Designing an antibody Fv against a HicB-like antitoxin

The target was a bacterial HicB-like antitoxin domain-containing protein: MMNSRHLQYNVIFRPEPEGGFTALVPSLAGCISFGKDLSKAKEMIIDAIQGYLASLQKHGEPIPSDDENFVSSISIPKSLKAHYA

The starting Fv, with heavy (HC) and light (LC) chains each numbered sequentially, was: VH: DVQLQESGPSLVKPSQTLSLTCSVTGDSISLNFWSWIRKFPGNRLEYMGYVFFNGKKYYNPSLKSRISITRDTSKNQYYLDLNSVTTEDTATYYCANDFRFYWGQGTLVTVSA VL: DIVLTQSPATLSVTPGNSVSLSCRASQSVNQQLHWYQQKSHESPRLLIKYADTLASGIPSRFSGSGSGTDFTLSINSVETEDFGMYFCQQSYYRLRTFGGGTKLEIK

Folding the sequences together gives this model.
Amino acid sequence: MMNSRHLQYNVIFRPEPEGGFTALVPSLAGCISFGKDLSKAKEMIIDAIQGYLASLQKHGEPIPSDDENFVSSISIPKSLKAHYA
Amino acid sequence: DVQLQESGPSLVKPSQTLSLTCSVTGDSISLNFWSWIRKFPGNRLEYMGYVFFNGKKYYNPSLKSRISITRDTSKNQYYLDLNSVTTEDTATYYCANDFRFYWGQGTLVTVSA
Amino acid sequence: DIVLTQSPATLSVTPGNSVSLSCRASQSVNQQLHWYQQKSHESPRLLIKYADTLASGIPSRFSGSGSGTDFTLSINSVETEDFGMYFCQQSYYRLRTFGGGTKLEIK
Repeated sequence: MMNSRHLQYNVIFRPEPEGGFTALVPSLAGCISFGKDLSKAKEMIIDAIQGYLASLQKHGEPIPSDDENFVSSISIPKSLKAHYA
Repeated sequence: DVQLQESGPSLVKPSQTLSLTCSVTGDSISLNFWSWIRKFPGNRLEYMGYVFFNGKKYYNPSLKSRISITRDTSKNQYYLDLNSVTTEDTATYYCANDFRFYWGQGTLVTVSA
Repeated sequence: DIVLTQSPATLSVTPGNSVSLSCRASQSVNQQLHWYQQKSHESPRLLIKYADTLASGIPSRFSGSGSGTDFTLSINSVETEDFGMYFCQQSYYRLRTFGGGTKLEIK
């Protein structure tokens, strides 16, 4: 059951070639963090979100949230080709 | 392999608008976020701003009245416009991607009468 | 604005010796502190990301440490190609800021 006093943020985790995960928050432009494993990356992005929101509040800027969003995956056949001119 | 390449004039007169282009190959500017950074004579680096993949932007408050960062996803390019330049805007300008830590080679822009 | 203070401003070293470069933040940046090397007429080159993670392709003689406000870049057994400028950069706050740099030069 979701607590209405919590803000929701979708996070993208990307594994790095050198190990670990970079995390970013699409709704918070520039909110990025990193952890050496997934658990650490989650911890670090939570901290970064909190710092980001504190900065928005200090400067009187609107606080975005992902409360009304959901994320899904859609499969696309590999036969698609992209040509850039 | 991702490459970023700055282009634009090397000389701009005071009070004019400095306009630069960053051409990106090897990655889509519809993803990640893309920034402009400049290095003044004397080795001081200044972060100017960025455009995020969803179109949101952030500008350094010291430049906010003069700066615009835009993009053209069909050309895979993003742009810097800096209005009302003075000789204090003379710097090497870099486009960069802070998410993957890519940098262009830099372009020196001199502001002189 | 978050000020990053690098010290020393200039560091003279004989090749083969080890050195440490300091970066101090005016407020906590947790571990969102990155180290760059920049040689004359070149773009900045990432050495260390997120305080202590060696960037791809960087020799293991480079290492980083620290958290919060106090950060160190260490170079074990300096080589002649290591001379140049070194900058720290924070990405914890929306306005990213850079340190003033440390020049590493041959003694």

All structures and effects on binding are a prediction model's estimates, not measurements.

Mutant 1. HC F53W+R100Q changed Phe53, which lay against the target's Leu24 and Pro26, and Arg100, which touched the like-charged target Arg14. The pair was a predicted regression from the running best, here the starting design. The model could not place the mutant reliably, leaving the cause unclear.

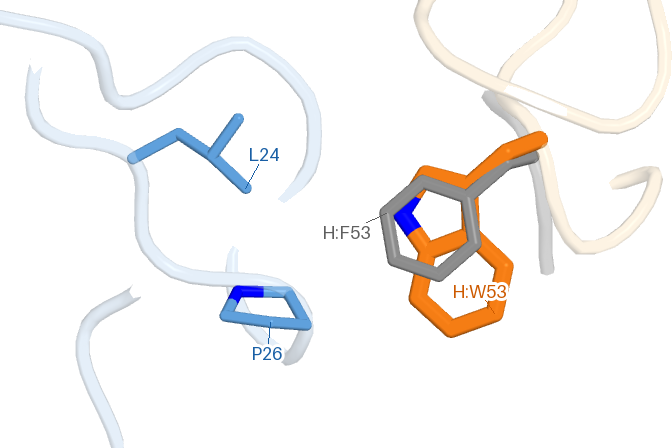
HC F53W near target Leu24 and Pro26, with the old side chain gray, the new one orange and target residues blue. Here and below, any dashes link polar atoms that lie close in one sampled model; the text follows the consensus of the predictions, so the two can differ.

Mutant 2. LC N30S+Y50G removed Asn30, hydrogen-bonded to target Asp47, and Tyr50, which rested on target Ser33 and Phe34. This binder was predicted to underperform the running best. Its position was uncertain, but serine may reach Asp47 poorly, and glycine offers nothing in place of a ring.

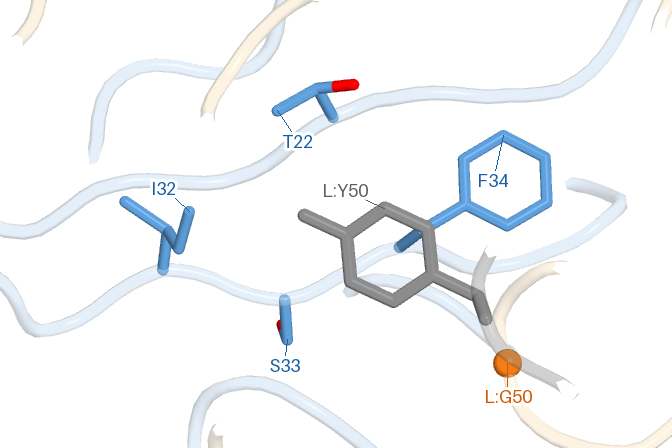
LC Y50G with target Thr22, Ile32, Ser33 and Phe34.

Mutant 3. HC F53N+LC N30F replaced the ring beside target Leu24 and Pro26 and the amide bonded to target Asp47. The model indicated a probable impairment. No dependable complex emerged, though both changes plausibly mismatched their surroundings: a polar group faced a nonpolar patch, and a ring faced a carboxylate.

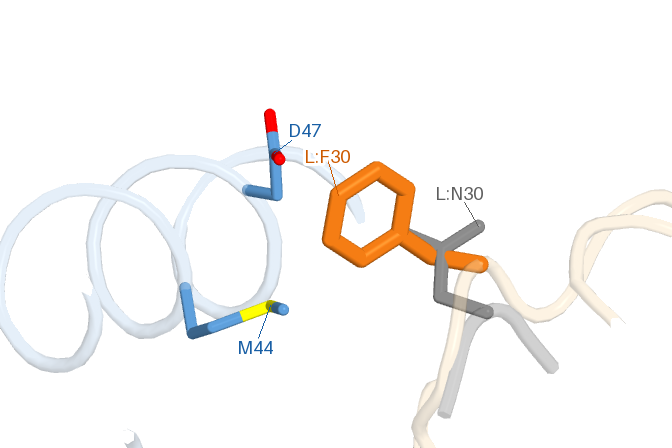
LC N30F with target Met44 and Asp47.

Mutant 4. LC Y50F+Y92D altered Tyr50, on target Ser33 and Phe34, and Tyr92, which touched target Gly51 and hydrogen-bonded to the side chain and backbone of target Asp47. The result was a large predicted regression from the running best. The binding mode was unresolved, but repulsion between the new aspartate and Asp47 is a reasonable suspect.

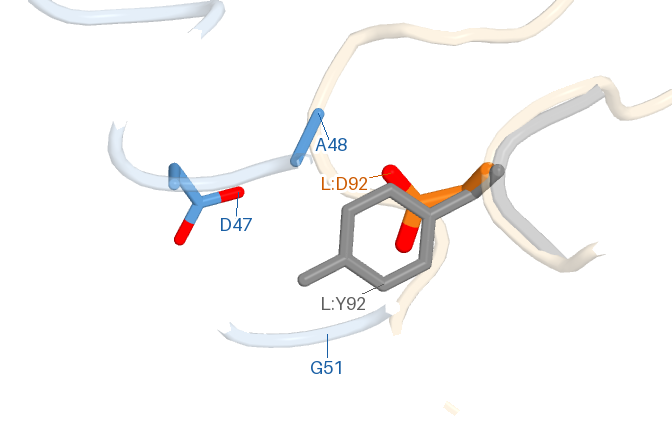
LC Y92D, laid onto the earlier design's pose, with target Asp47, Ala48 and Gly51.

Mutant 5. HC F52V+F53Y changed neighboring CDR-H2 rings, Phe52 against target Pro26 and Ala29, and Phe53 against target Leu24 and Pro26. The binder was expected to underperform the running best. It could not be docked with confidence; valine may have been too small to cover the target loop, although the added hydroxyl could also have contributed.

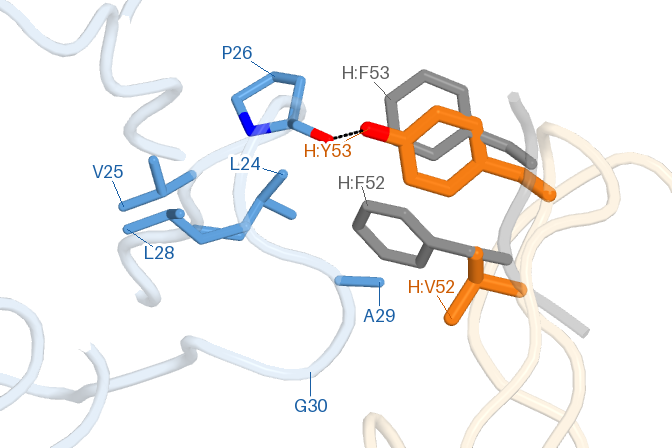
HC F52V+F53Y with target Leu24, Pro26, Ala29 and Gly30.

Mutant 6. HC F33L replaced a CDR-H1 ring that contacted target Ile32. It was a probable wash in the model and was not kept. Leucine still met Ile32 and also reached target Gly30, suggesting that a nonpolar side chain sufficed without being aromatic. Elsewhere, gains such as a hydrogen bond from HC Asn32 to target Arg14 came with losses such as that from LC Gln32 to target Ser33.

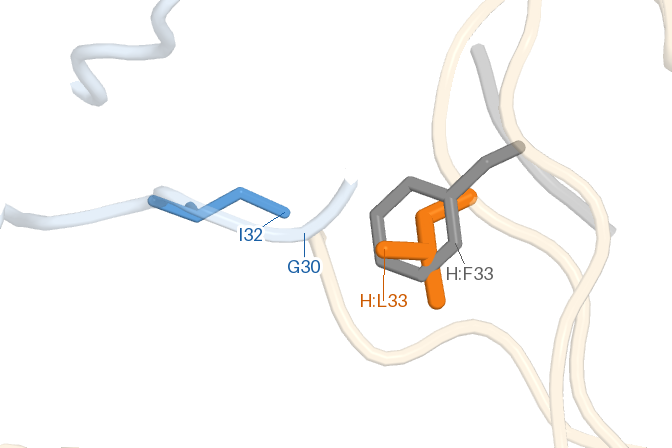
HC F33L with target Gly30 and Ile32.

Mutant 7. HC N32D put a negative charge on a CDR-H1 residue that only grazed target Arg14. The prediction was a regression from the running best. The model found no trustworthy placement, and the old contact does not explain why an apparently complementary charge fared poorly.

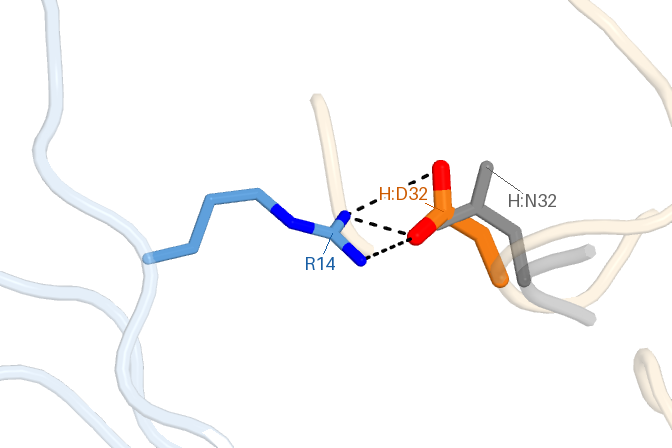
HC N32D with target Arg14.

Mutant 8. LC R96H replaced a CDR-L3 arginine that lay against target Gly30 and hydrogen-bonded to its backbone. This binder was predicted to fall short of the running best. Its orientation was uncertain, but the shorter histidine probably could not reach that backbone.

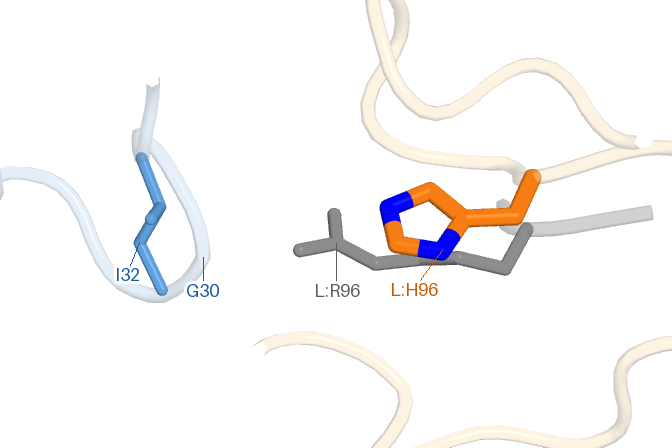
LC R96H with target Gly30 and Ile32.

Mutant 9. LC S91N+Y92R changed Ser91, which had no consistent target contact, and Tyr92, on target Asp47 and Gly51. The model indicated a probable improvement, and the mutant became the running best. LC Asn91 reached target Ile32, while LC Arg92 retained the hydrogen bond to the Asp47 backbone and formed a salt bridge with its side chain. Charge pairing would fit both this result and that of aspartate in mutant 4, although neither change was tested alone.

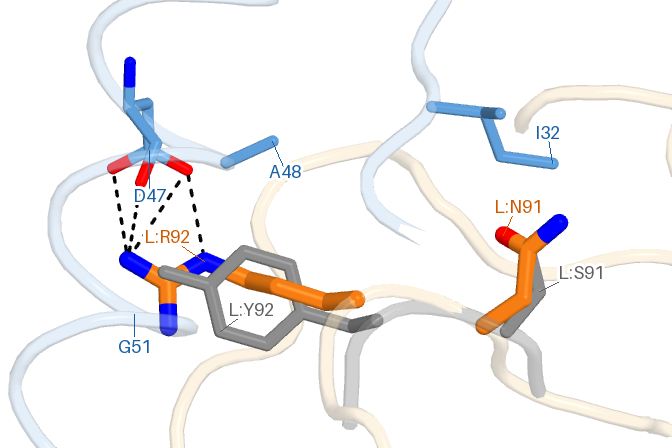
LC S91N+Y92R with target Ile32, Asp47, Ala48 and Gly51.

Mutant 10. HC F52W enlarged the ring that now touched target Leu24, Pro26 and Ala29. It was a predicted improvement on the running best and was carried forward. Tryptophan kept those contacts, extended to target Gly30 and Ile32, and hydrogen-bonded to the backbone of Pro26. The indole probably suited this loop by combining a broad nonpolar face with an NH donor, both absent from the valine of mutant 5.

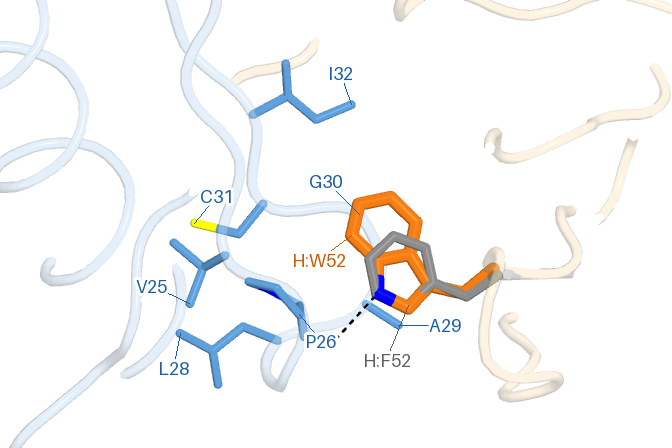
HC F52W with target Pro26, Leu28, Ala29, Gly30 and Ile32.

Mutant 11. LC K49A+Y50G truncated framework Lys49, which formed a salt bridge with target Glu18 and touched target Phe34, and CDR-L2 Tyr50, on target Ser33 and Phe34. The binder was predicted to underperform the running best by a wide margin. Neither new residue held a steady contact. HC Phe99 picked up Ser33 and Phe34 but left target Leu24, apparently poor compensation for the lost ring and charge pair.

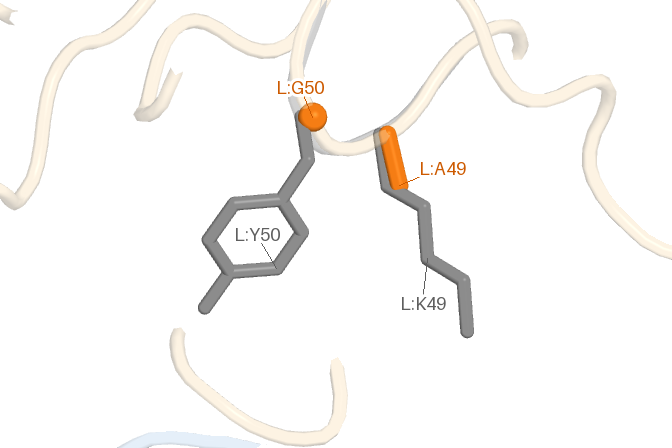
LC K49A+Y50G, with the old binder laid onto the new pose and no target residue near enough to draw.

Mutant 12. HC R100Y replaced the CDR-H3 arginine that pressed against the like-charged target Arg14. The computed outcome was a probable wash, and arginine stayed. Tyrosine merely brushed Arg14, so any relief of repulsion may have been offset by lost contact.

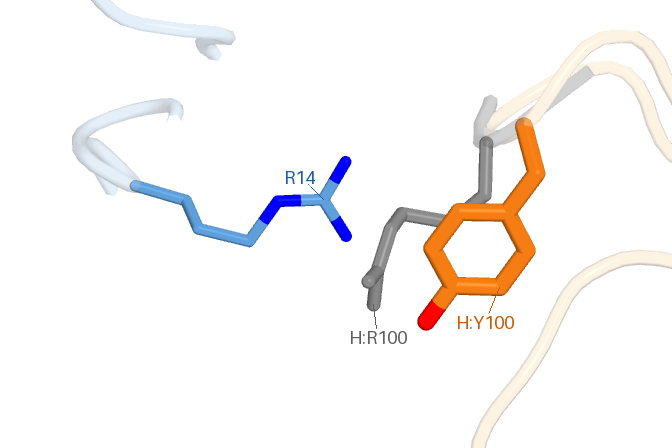
HC R100Y with target Arg14.

Mutant 13. LC Y50F+T53S trimmed Tyr50, on target Ser33 and Phe34, and Thr53, also on Phe34. The pair was a predicted regression from the running best. LC Phe50 kept Phe34 but lost Ser33, LC Ser53 only skimmed target Lys36, and LC Lys49 also lost Phe34. Removing just a hydroxyl and a methyl group seems to have loosened the fit around this strand.

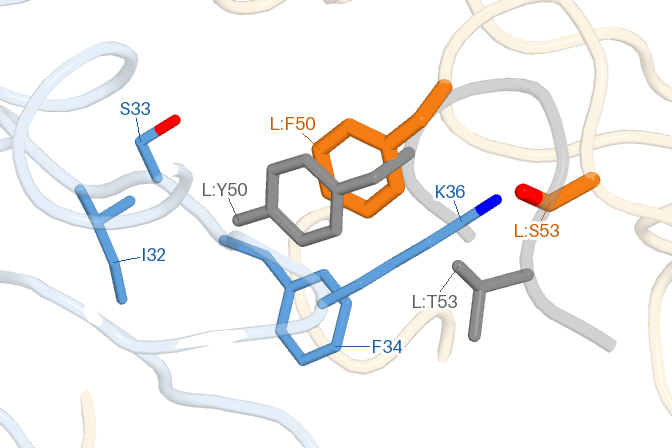
LC Y50F+T53S with target Ile32, Ser33, Phe34 and Lys36.

Mutant 14. LC N30Q+R96N changed Asn30, which touched target Met44 and hydrogen-bonded to target Asp47, and Arg96, bonded to the backbone of target Gly30. The binder was expected to fall far below the running best. LC Gln30 touched Asp47 without the hydrogen bond, LC Asn96 had no stable contact, and LC Arg92 lost its bond to the Asp47 backbone. Side-chain length probably mattered, since both replacements could still donate hydrogen bonds.

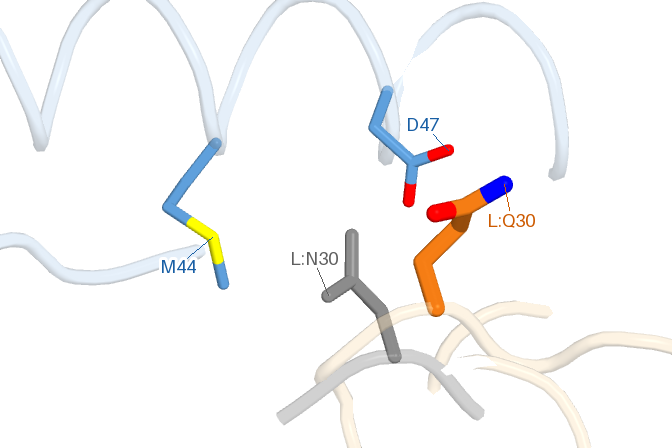
LC N30Q with target Met44 and Asp47.

Mutant 15. HC R100D+LC R96E reversed the charges of the arginines beside target Arg14 and target Gly30, respectively. The model indicated a probable impairment. HC Asp100 formed a salt bridge with Arg14 but sat near the like-charged target Glu16, while LC Glu96 lost hold of Gly30. A carboxylate cannot donate a hydrogen bond to a backbone carbonyl, and that loss may have outweighed the new charge pair.

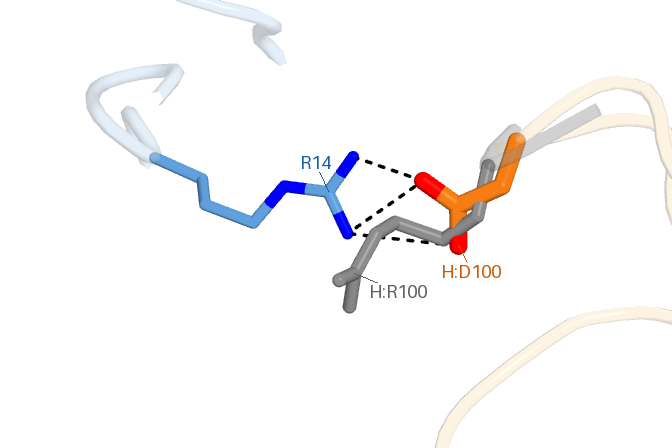
HC R100D with target Arg14.

Mutant 16. LC Q32S+R94I replaced Gln32, hydrogen-bonded to target Ser33 and the backbone of target Ile32, and Arg94, which touched target Tyr52 and formed a salt bridge with target Glu61. The pair was a predicted improvement on the running best and was kept. LC Ser32 made only glancing contacts, but LC Ile94 settled against the target helix at Tyr52, Ser55 and Leu56, with a backbone hydrogen bond to Ser55. Elsewhere, HC Arg100 paired with target Glu16 and HC Trp52 reached target Leu28. Nonpolar contact with the helix may have outweighed the lost polar bonds, though the changes were not separated.

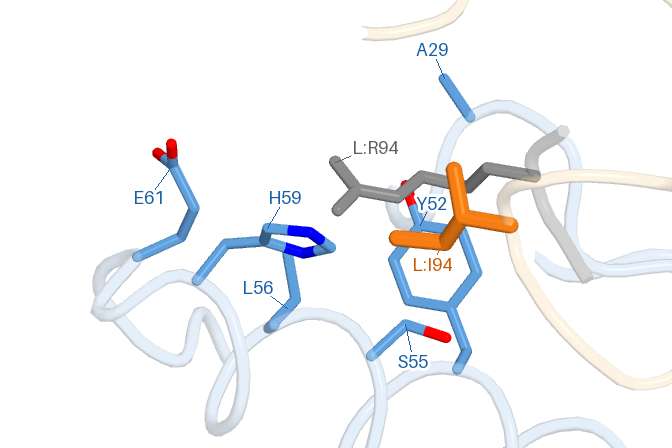
LC R94I with target Tyr52, Ser55, Leu56 and Glu61.

Mutant 16 was the best design overall, carrying HC F52W and LC Q32S+S91N+Y92R+R94I. It was predicted to bind far better than the start, with a confidently modelled interface. Its sequence was: VH: DVQLQESGPSLVKPSQTLSLTCSVTGDSISLNFWSWIRKFPGNRLEYMGYVWFNGKKYYNPSLKSRISITRDTSKNQYYLDLNSVTTEDTATYYCANDFRFYWGQGTLVTVSA VL: DIVLTQSPATLSVTPGNSVSLSCRASQSVNQSLHWYQQKSHESPRLLIKYADTLASGIPSRFSGSGSGTDFTLSINSVETEDFGMYFCQQNRYILRTFGGGTKLEIK

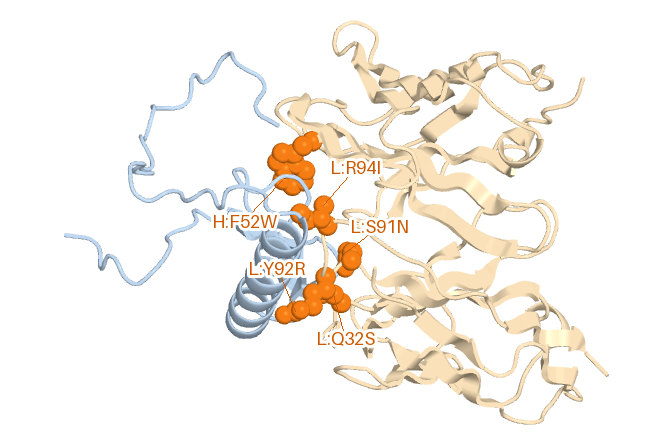
The final complex, with the target pale blue, the binder pale orange and side chains that differ from the start shown as orange spheres.

The predictions favored broad nonpolar coverage of the target surface from Leu24 to Ile32. Tryptophan at HC 52, which also bonded to the backbone, was the only gain traced to a single change. HC Tyr50, Phe53 and Phe99 surrounded it, and HC 33 accepted phenylalanine or leucine. Along the target helix, the favored design had asparagine at LC 30 and arginine at LC 92 facing Asp47, with isoleucine at LC 94 against Tyr52 and Leu56. It also retained the long donor LC Arg96 for the target's Gly30 backbone, LC Lys49, Tyr50 and Thr53 around target Phe34, and salt bridges from LC Lys49 and Asp52 to target Glu18 and Lys36.

The predictions argued against shortening LC Arg96, trimming the residues around target Phe34, altering LC Asn30 or placing an acid opposite target Asp47, although most of this evidence came from paired changes. Neither mutant that put an acid near target Arg14 improved predicted binding, so an opposite charge nearby was not in itself enough.